# Fitting an antibody to a Pseudonocardia acyltransferase

How do you grip a surface where acidic side chains sit beside greasy ones? Carboxylates need polar partners to compensate for lost water, while hydrocarbon needs close-fitting cover. That is the problem posed by our target, the dihydrolipoamide acyltransferase component of the branched-chain alpha-keto acid dehydrogenase complex from Pseudonocardia, or possibly one domain of it.

Here is the target: MSTDIVMPQLGLTMETGILTGWLVQEGATVAQDDPVAEISTDKVEHELVAPADGVITILRPADDEAELPVGTVLARLN

And here is our starting antibody Fv: VH: EVQLQQSGAELVKPGASVKISCKASGYTFTDYYMNWVKQSRGKSLEWIGYINPGDGKTNYNQRFKGKATLTVDKSSSTAYIQLNSLTSEDSAVYYCARTYWDTVIGMDYWGQGTSVTVSS VL: DIVMTQTTSSLSASLGDRVTISCRASQDVRKRLNWYQQKPDGTVKLLLYYARISFSGVPSRFSGSGSGTDYSLTISNLEPEDIATYYCQQSSKTPYTFGGGTKLEIK

Computed backbone of the complex, before any changes:
Amino acid sequence: MSTDIVMPQLGLTMETGILTGWLVQEGATVAQDDPVAEISTDKVEHELVAPADGVITILRPADDEAELPVGTVLARLN
Amino acid sequence: EVQLQQSGAELVKPGASVKISCKASGYTFTDYYMNWVKQSRGKSLEWIGYINPGDGKTNYNQRFKGKATLTVDKSSSTAYIQLNSLTSEDSAVYYCARTYWDTVIGMDYWGQGTSVTVSS
Amino acid sequence: DIVMTQTTSSLSASLGDRVTISCRASQDVRKRLNWYQQKPDGTVKLLLYYARISFSGVPSRFSGSGSGTDYSLTISNLEPEDIATYYCQQSSKTPYTFGGGTKLEIK
Repeated sequence: MSTDIVMPQLGLTMETGILTGWLVQEGATVAQDDPVAEISTDKVEHELVAPADGVITILRPADDEAELPVGTVLARLN
Repeated sequence: EVQLQQSGAELVKPGASVKISCKASGYTFTDYYMNWVKQSRGKSLEWIGYINPGDGKTNYNQRFKGKATLTVDKSSSTAYIQLNSLTSEDSAVYYCARTYWDTVIGMDYWGQGTSVTVSS
Repeated sequence: DIVMTQTTSSLSASLGDRVTISCRASQDVRKRLNWYQQKPDGTVKLLLYYARISFSGVPSRFSGSGSGTDYSLTISNLEPEDIATYYCQQSSKTPYTFGGGTKLEIK
């Protein structure tokens, strides 16, 4: 059973966000609500948290210059 | 368990060189940058630089270019720092410490430190 | 280079006390701010990263806060093993830089 961690929609007009940093390393065991990534929209940083318990598989690197559409899969929990 | 085991203390004369080792175990050596940090007696910590063990690429603090050379041996999971043309200002404890290359986590595990004393 | 300033170089407190150690950066470090503990024997451990996230195995009495240029470490319910020097360090921009350290003594 796996759960995707995606770029969330943080506002009604948000279309993209930036993944600015990972707060955990590949293969970390996380609990629900643990902070896992820093994301940015309109130059304001937000913490992305784990939606469930699991072991994280990181699917893309952080990149301050890459805008990612809402819904982009960033990691997977298994 | 993650361990960084450094080589023993060095007592050397001015003008000499020294090479300090940092043997890593308990993790995948090429997944982490290896950092080196200097601490002079009674002073704060200074970052010297890091090396990517996967490709050998380095990033140096400008203050240590020409003084320090960072290398790795992947087959033995060992990082090295060589310090050249030693003076009394190089007397310090030198630490290795790892960082994951793609996170904001700091230097999560440190070696025990290696004391270098430069005496006339 | 980003200058990290810990204005208190040493402090003395009693067992069970709560202490706060300040750290100021010369520019915004975007919470890329780490706290390290160095014991008297020289061993160094990561306590907190991203200004406030506890590293594995760190007791909950260690907490961090701050953003931008102003950060702090709070140690609650001081224990004898907390005798150490505490360093902040920024990892926002190379060269990475450390504060001058705050030596904690327990009377």

Every structure and effect we discuss is computed, and none is measured. Numbering runs sequentially along each chain. At each step, a script edits the best design so far, the incumbent.

## Heavy-chain R98→G

We begin at the base of CDR-H3, where heavy-chain R98 grazes target Q25. R98→G makes predicted binding much weaker. The model cannot place the variant reliably, and so faint a contact hardly explains the loss. Perhaps arginine supports the loop.

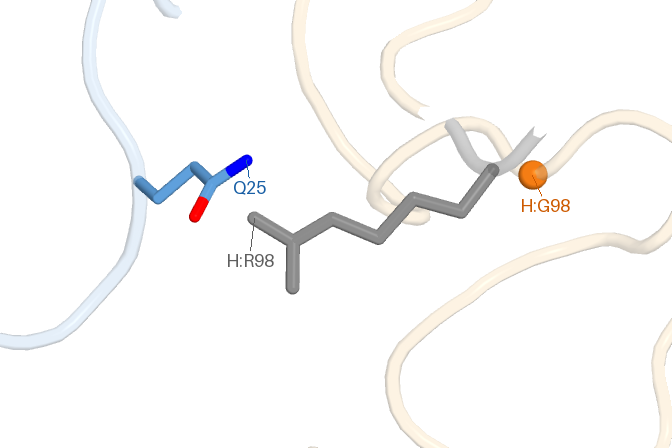
Heavy-chain R98→G near Q25, with the old side chain gray, the new residue orange and the target blue. Dashes in these pictures mark polar contacts in a single prediction; the description keeps to bonds found in a majority of the models.

## Heavy-chain I105→M + D108→L

Heavy-chain I105 rests against target L23 and V24, while D108 skims Q25. We try methionine and leucine, and modelled binding drops. The placement becomes uncertain. Either a more flexible hydrophobe or the missing charge could be responsible.

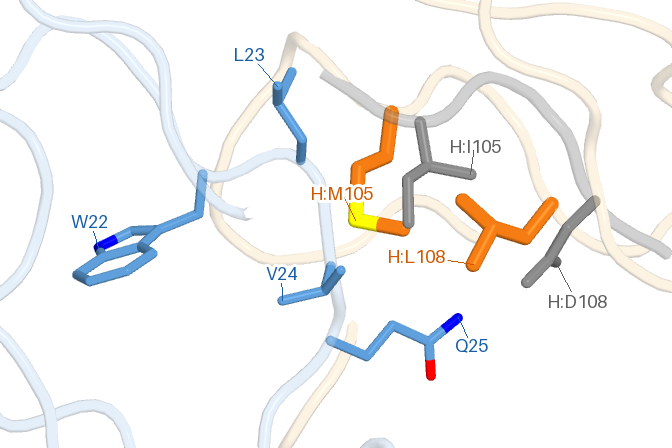
Heavy-chain I105→M + D108→L with target W22, L23, V24 and Q25.

## Heavy-chain R98→A

Now alanine replaces heavy-chain R98, with its faint touch on target Q25. This variant gives a large predicted affinity loss and no dependable pose. Alanine is less flexible than glycine, so the common problem is probably the missing arginine side chain.

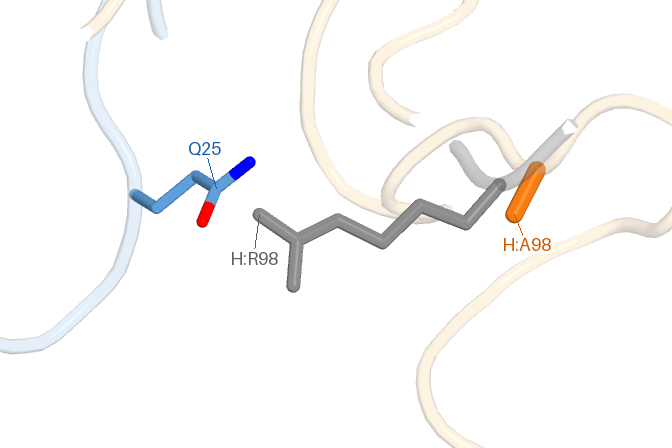
Heavy-chain R98→A beside target Q25.

## Heavy-chain D108→L + light-chain R32→K

Heavy-chain D108 brushes target Q25. Light-chain R32 forms a salt bridge with target E38 and a hydrogen bond to the T20 backbone. If we introduce leucine and lysine, the computed verdict is severe impairment. No clear arrangement emerges. Lysine may struggle to serve both partners, though the leucine could also matter.

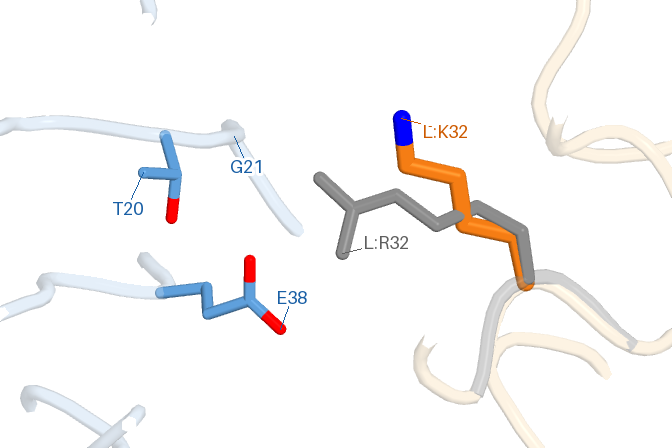
Light-chain R32→K, overlaid on the incumbent's pose, with target T20, G21 and E38.

## Light-chain R30→K + Y49→D

Light-chain R30 pairs with target D64, and framework Y49 hydrogen-bonds to the target's L23 backbone. With lysine and aspartate, the binder likely ranks far below the incumbent. Its position is unresolved. Aspartate lacks tyrosine's reach and brings negative charge toward an acidic surface, a plausible contribution.

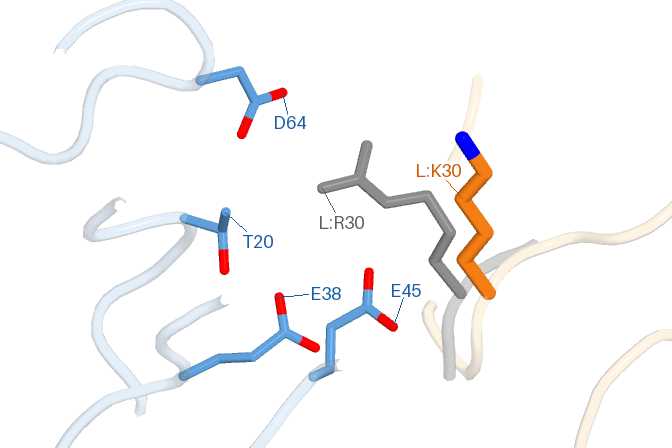
Light-chain R30→K, overlaid on the incumbent's pose, with target T20, E38, E45 and D64.

## Light-chain R30→K + I53→E

Lysine again replaces light-chain R30, the partner of target D64, while glutamate replaces I53, which leans on target L23. The pair makes predicted binding much weaker, with no trustworthy pose. A carboxylate against leucine looks costly, but the lysine remains a suspect too.

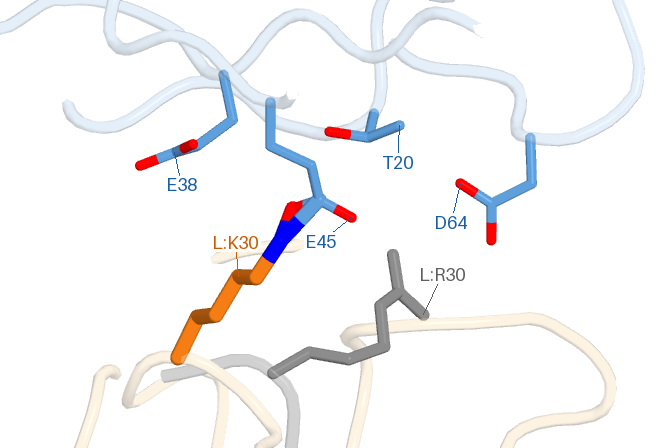
Light-chain R30→K among target T20, E38, E45 and D64.

## Heavy-chain I105→F + light-chain R52→K

Heavy-chain I105 covers target L23 and V24, and light-chain R52 bridges to target E47. We try phenylalanine and lysine, and modelled binding falls sharply. The complex is poorly defined. The ring may crowd the patch, or lysine may pair less well.

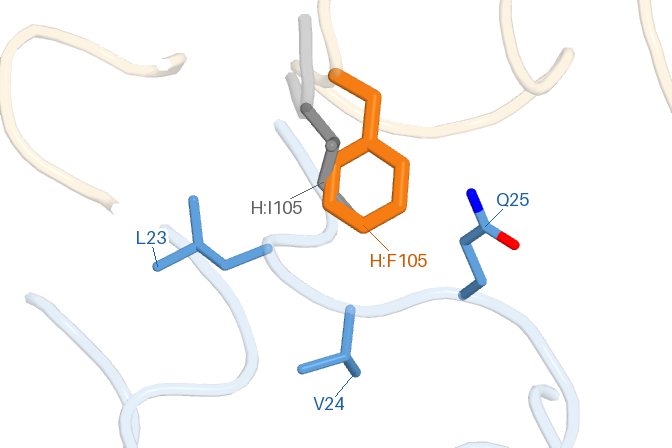
Heavy-chain I105→F with target L23, V24 and Q25.

## Light-chain R32→K + Y50→N

Light-chain R32 holds target T20 and E38. Light-chain Y50 lies against target L23, E38 and E47, hydrogen-bonding to E38. The lysine and asparagine variant shows a large predicted affinity loss and no settled placement. Both partners of E38 change together, which may leave that acid poorly satisfied.

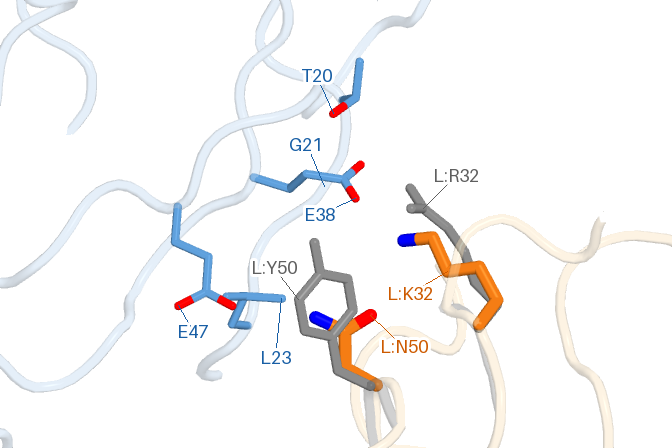
Light-chain R32→K + Y50→N, overlaid on the incumbent's pose, with target T20, G21, L23, E38 and E47.

## Light-chain Y50→V

What about light-chain Y50 alone, with its contacts to target L23, E38 and E47? If valine goes in, the computed verdict is severe impairment. The pose is unreliable. Valine is hydrophobic but has neither ring nor hydroxyl, suggesting that this position needs reach, hydrogen bonding or both.

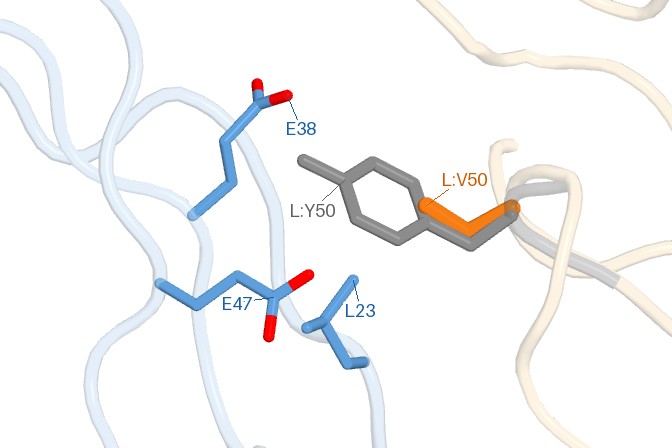
Light-chain Y50→V, overlaid on the incumbent's pose, with target L23, E38 and E47.

## Heavy-chain D102→R

Heavy-chain D102 sits against target P61. With arginine here, the binder likely ranks far below the incumbent, and the model cannot position it with confidence. Positive charge might seem right for an acidic target, but this spot may not accommodate so long a side chain.

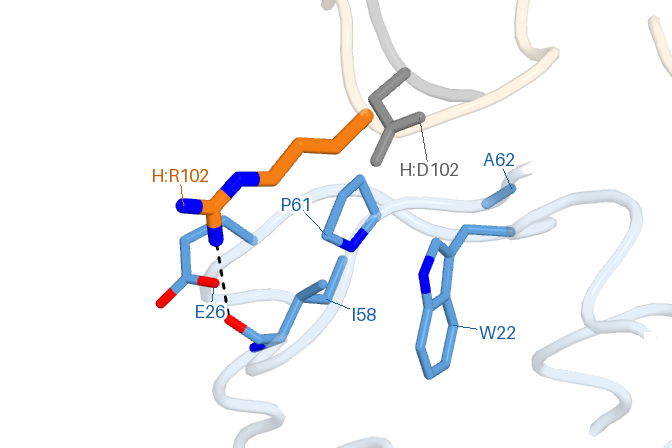
Heavy-chain D102→R with target W22, E26, I58, P61 and A62.

## Heavy-chain T103→I + light-chain Y50→R

Heavy-chain T103 nestles against target W22 and Q25, while light-chain Y50 spans target L23, E38 and E47. Isoleucine and arginine make predicted binding much weaker, leaving the geometry uncertain. Losing tyrosine's ring could be enough, judging by the valine, so we learn little about T103.

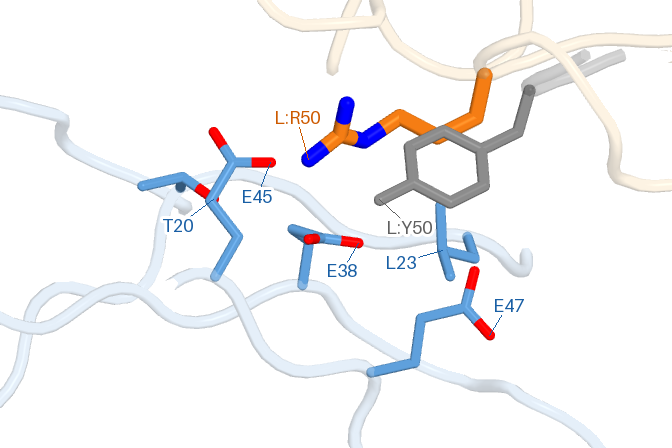
Light-chain Y50→R with target T20, L23, E38, E45 and E47.

## Light-chain R30→L

Light-chain R30 makes its salt bridge to target D64. We try leucine alone, and modelled binding drops steeply. No convincing pose remains. Leucine cannot pair with a carboxylate, so that bridge probably matters.

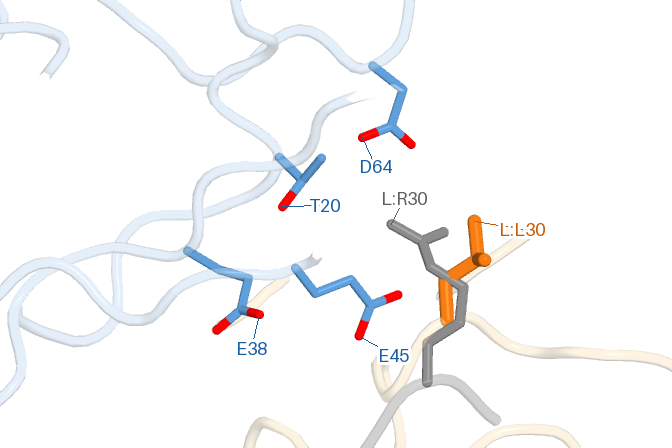
Light-chain R30→L near target T20, E38, E45 and D64.

## Heavy-chain Y100→L + light-chain R30→S

Heavy-chain Y100 lies on target Q25, and light-chain R30 reaches target D64. The leucine and serine variant brings a large predicted affinity loss, with its placement in doubt. Removing the salt bridge could account for this, leaving tyrosine's share unknown.

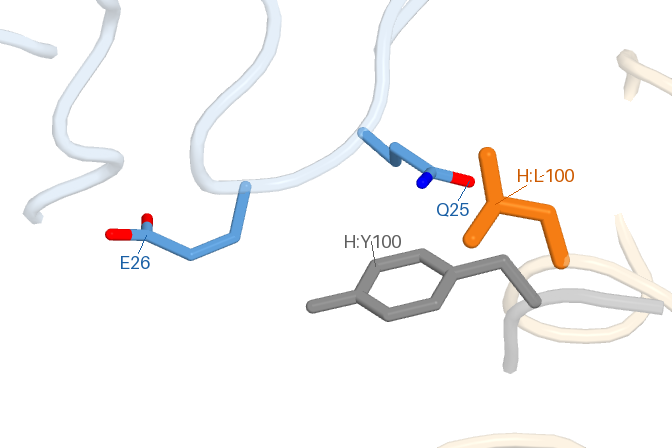
Heavy-chain Y100→L, overlaid on the incumbent's pose, with target Q25 and E26.

## Heavy-chain D102→N

We return to heavy-chain D102, against target P61. If asparagine is introduced, the computed verdict is a large improvement, and this becomes the incumbent. N102 keeps the P61 contact, adds one with target A62 and hydrogen-bonds to its backbone. Arginine also removed the negative charge, so the advantage probably lies in a compact, neutral amide that can donate a hydrogen bond.

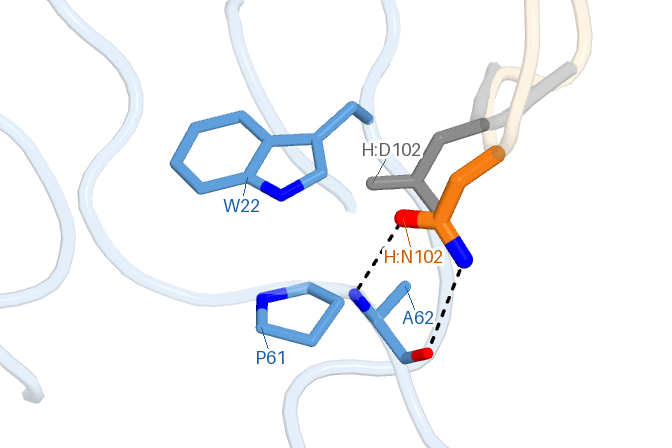
Heavy-chain D102→N with target W22, P61 and A62.

## Heavy-chain D108→E + light-chain K31→E

Heavy-chain D108 only just meets target Q25, as light-chain K31 does target E47. With glutamate at both, the binder likely ranks far below the new incumbent. We get no reliable pose. Charge reversal near E47 may cause repulsion, or the longer heavy-chain acid may disturb CDR-H3.

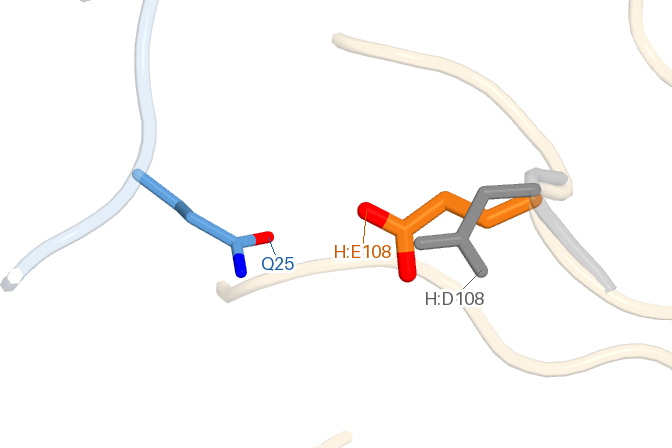
Heavy-chain D108→E, overlaid on the incumbent's pose, beside target Q25.

## Heavy-chain Y100→L + light-chain R32→M

In this incumbent, heavy-chain Y100 touches target Q25 and E26, and light-chain R32 still holds target T20 and E38. Leucine and methionine make predicted binding much weaker, and the orientation is unclear. Methionine cannot replace arginine's polar bonds, though the lost ring may contribute.

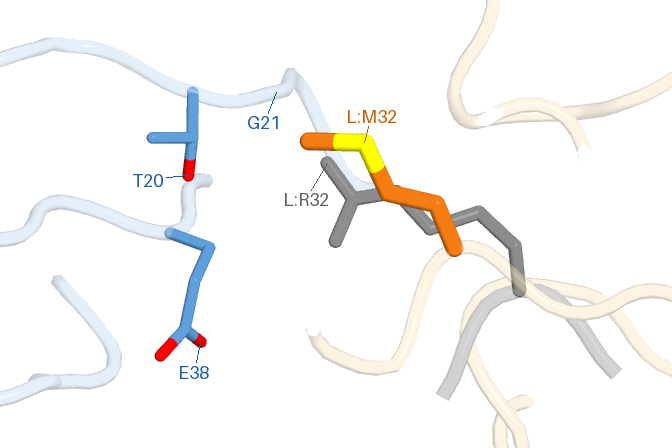
Light-chain R32→M with target T20, G21 and E38.

## Heavy-chain W101→K + light-chain I53→L

Heavy-chain W101 rests on target P61, and light-chain I53 on target L23. We try lysine and leucine, and modelled binding rises, so both edits stay. L53 still meets L23, K101 has no persistent target contact, and heavy-chain N102 loses its A62 interactions. These contacts do not explain the gain. A better leucine fit or a more favorable overall charge is possible, but neither edit can claim the credit.

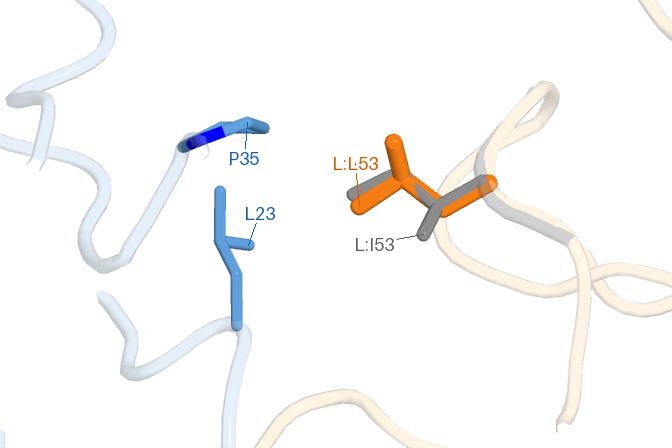
Light-chain I53→L with target L23 and P35.

## What this target wants

The best design carries heavy-chain W101→K + D102→N + light-chain I53→L. Its predicted binding is far better than the start's, with a confidently modelled interface.

Here is its sequence: VH: EVQLQQSGAELVKPGASVKISCKASGYTFTDYYMNWVKQSRGKSLEWIGYINPGDGKTNYNQRFKGKATLTVDKSSSTAYIQLNSLTSEDSAVYYCARTYKNTVIGMDYWGQGTSVTVSS VL: DIVMTQTTSSLSASLGDRVTISCRASQDVRKRLNWYQQKPDGTVKLLLYYARLSFSGVPSRFSGSGSGTDYSLTISNLEPEDIATYYCQQSSKTPYTFGGGTKLEIK

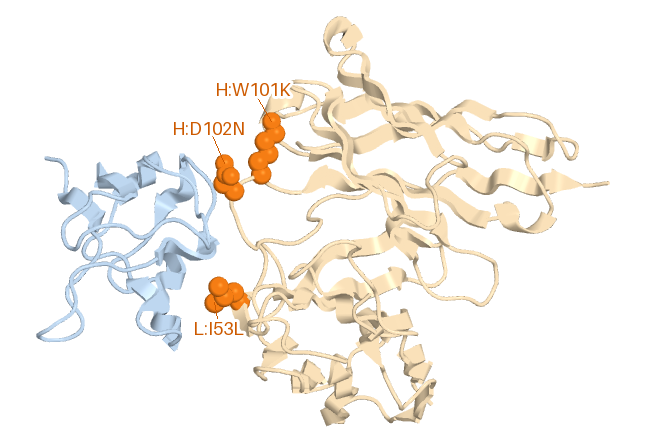
The final complex, with the target pale blue, the binder pale orange and the changed side chains as orange spheres.

The predictions favor keeping light-chain arginines at 30, 32 and 52, facing target D64, E38 and E47, and tyrosine at light-chain 50, where acid meets hydrocarbon. Of these, only R30 and Y50 are tested alone.

Around target W22, L23 and V24, the favored design uses modestly sized side chains: heavy-chain T103, V104 and I105, and light-chain L53. Heavy-chain V104 and light-chain Y49 hydrogen-bond to this stretch of backbone, while heavy-chain Y32 and Y100 do so with target Q25.

At heavy-chain 102, the predictions prefer a small neutral amide, although its new hydrogen bond does not survive into the final model. They argue against arginine there, against stripping heavy-chain R98 despite its faint contact, and, less certainly, against adding light-chain acids near the site or assuming that lysine can stand in for arginine.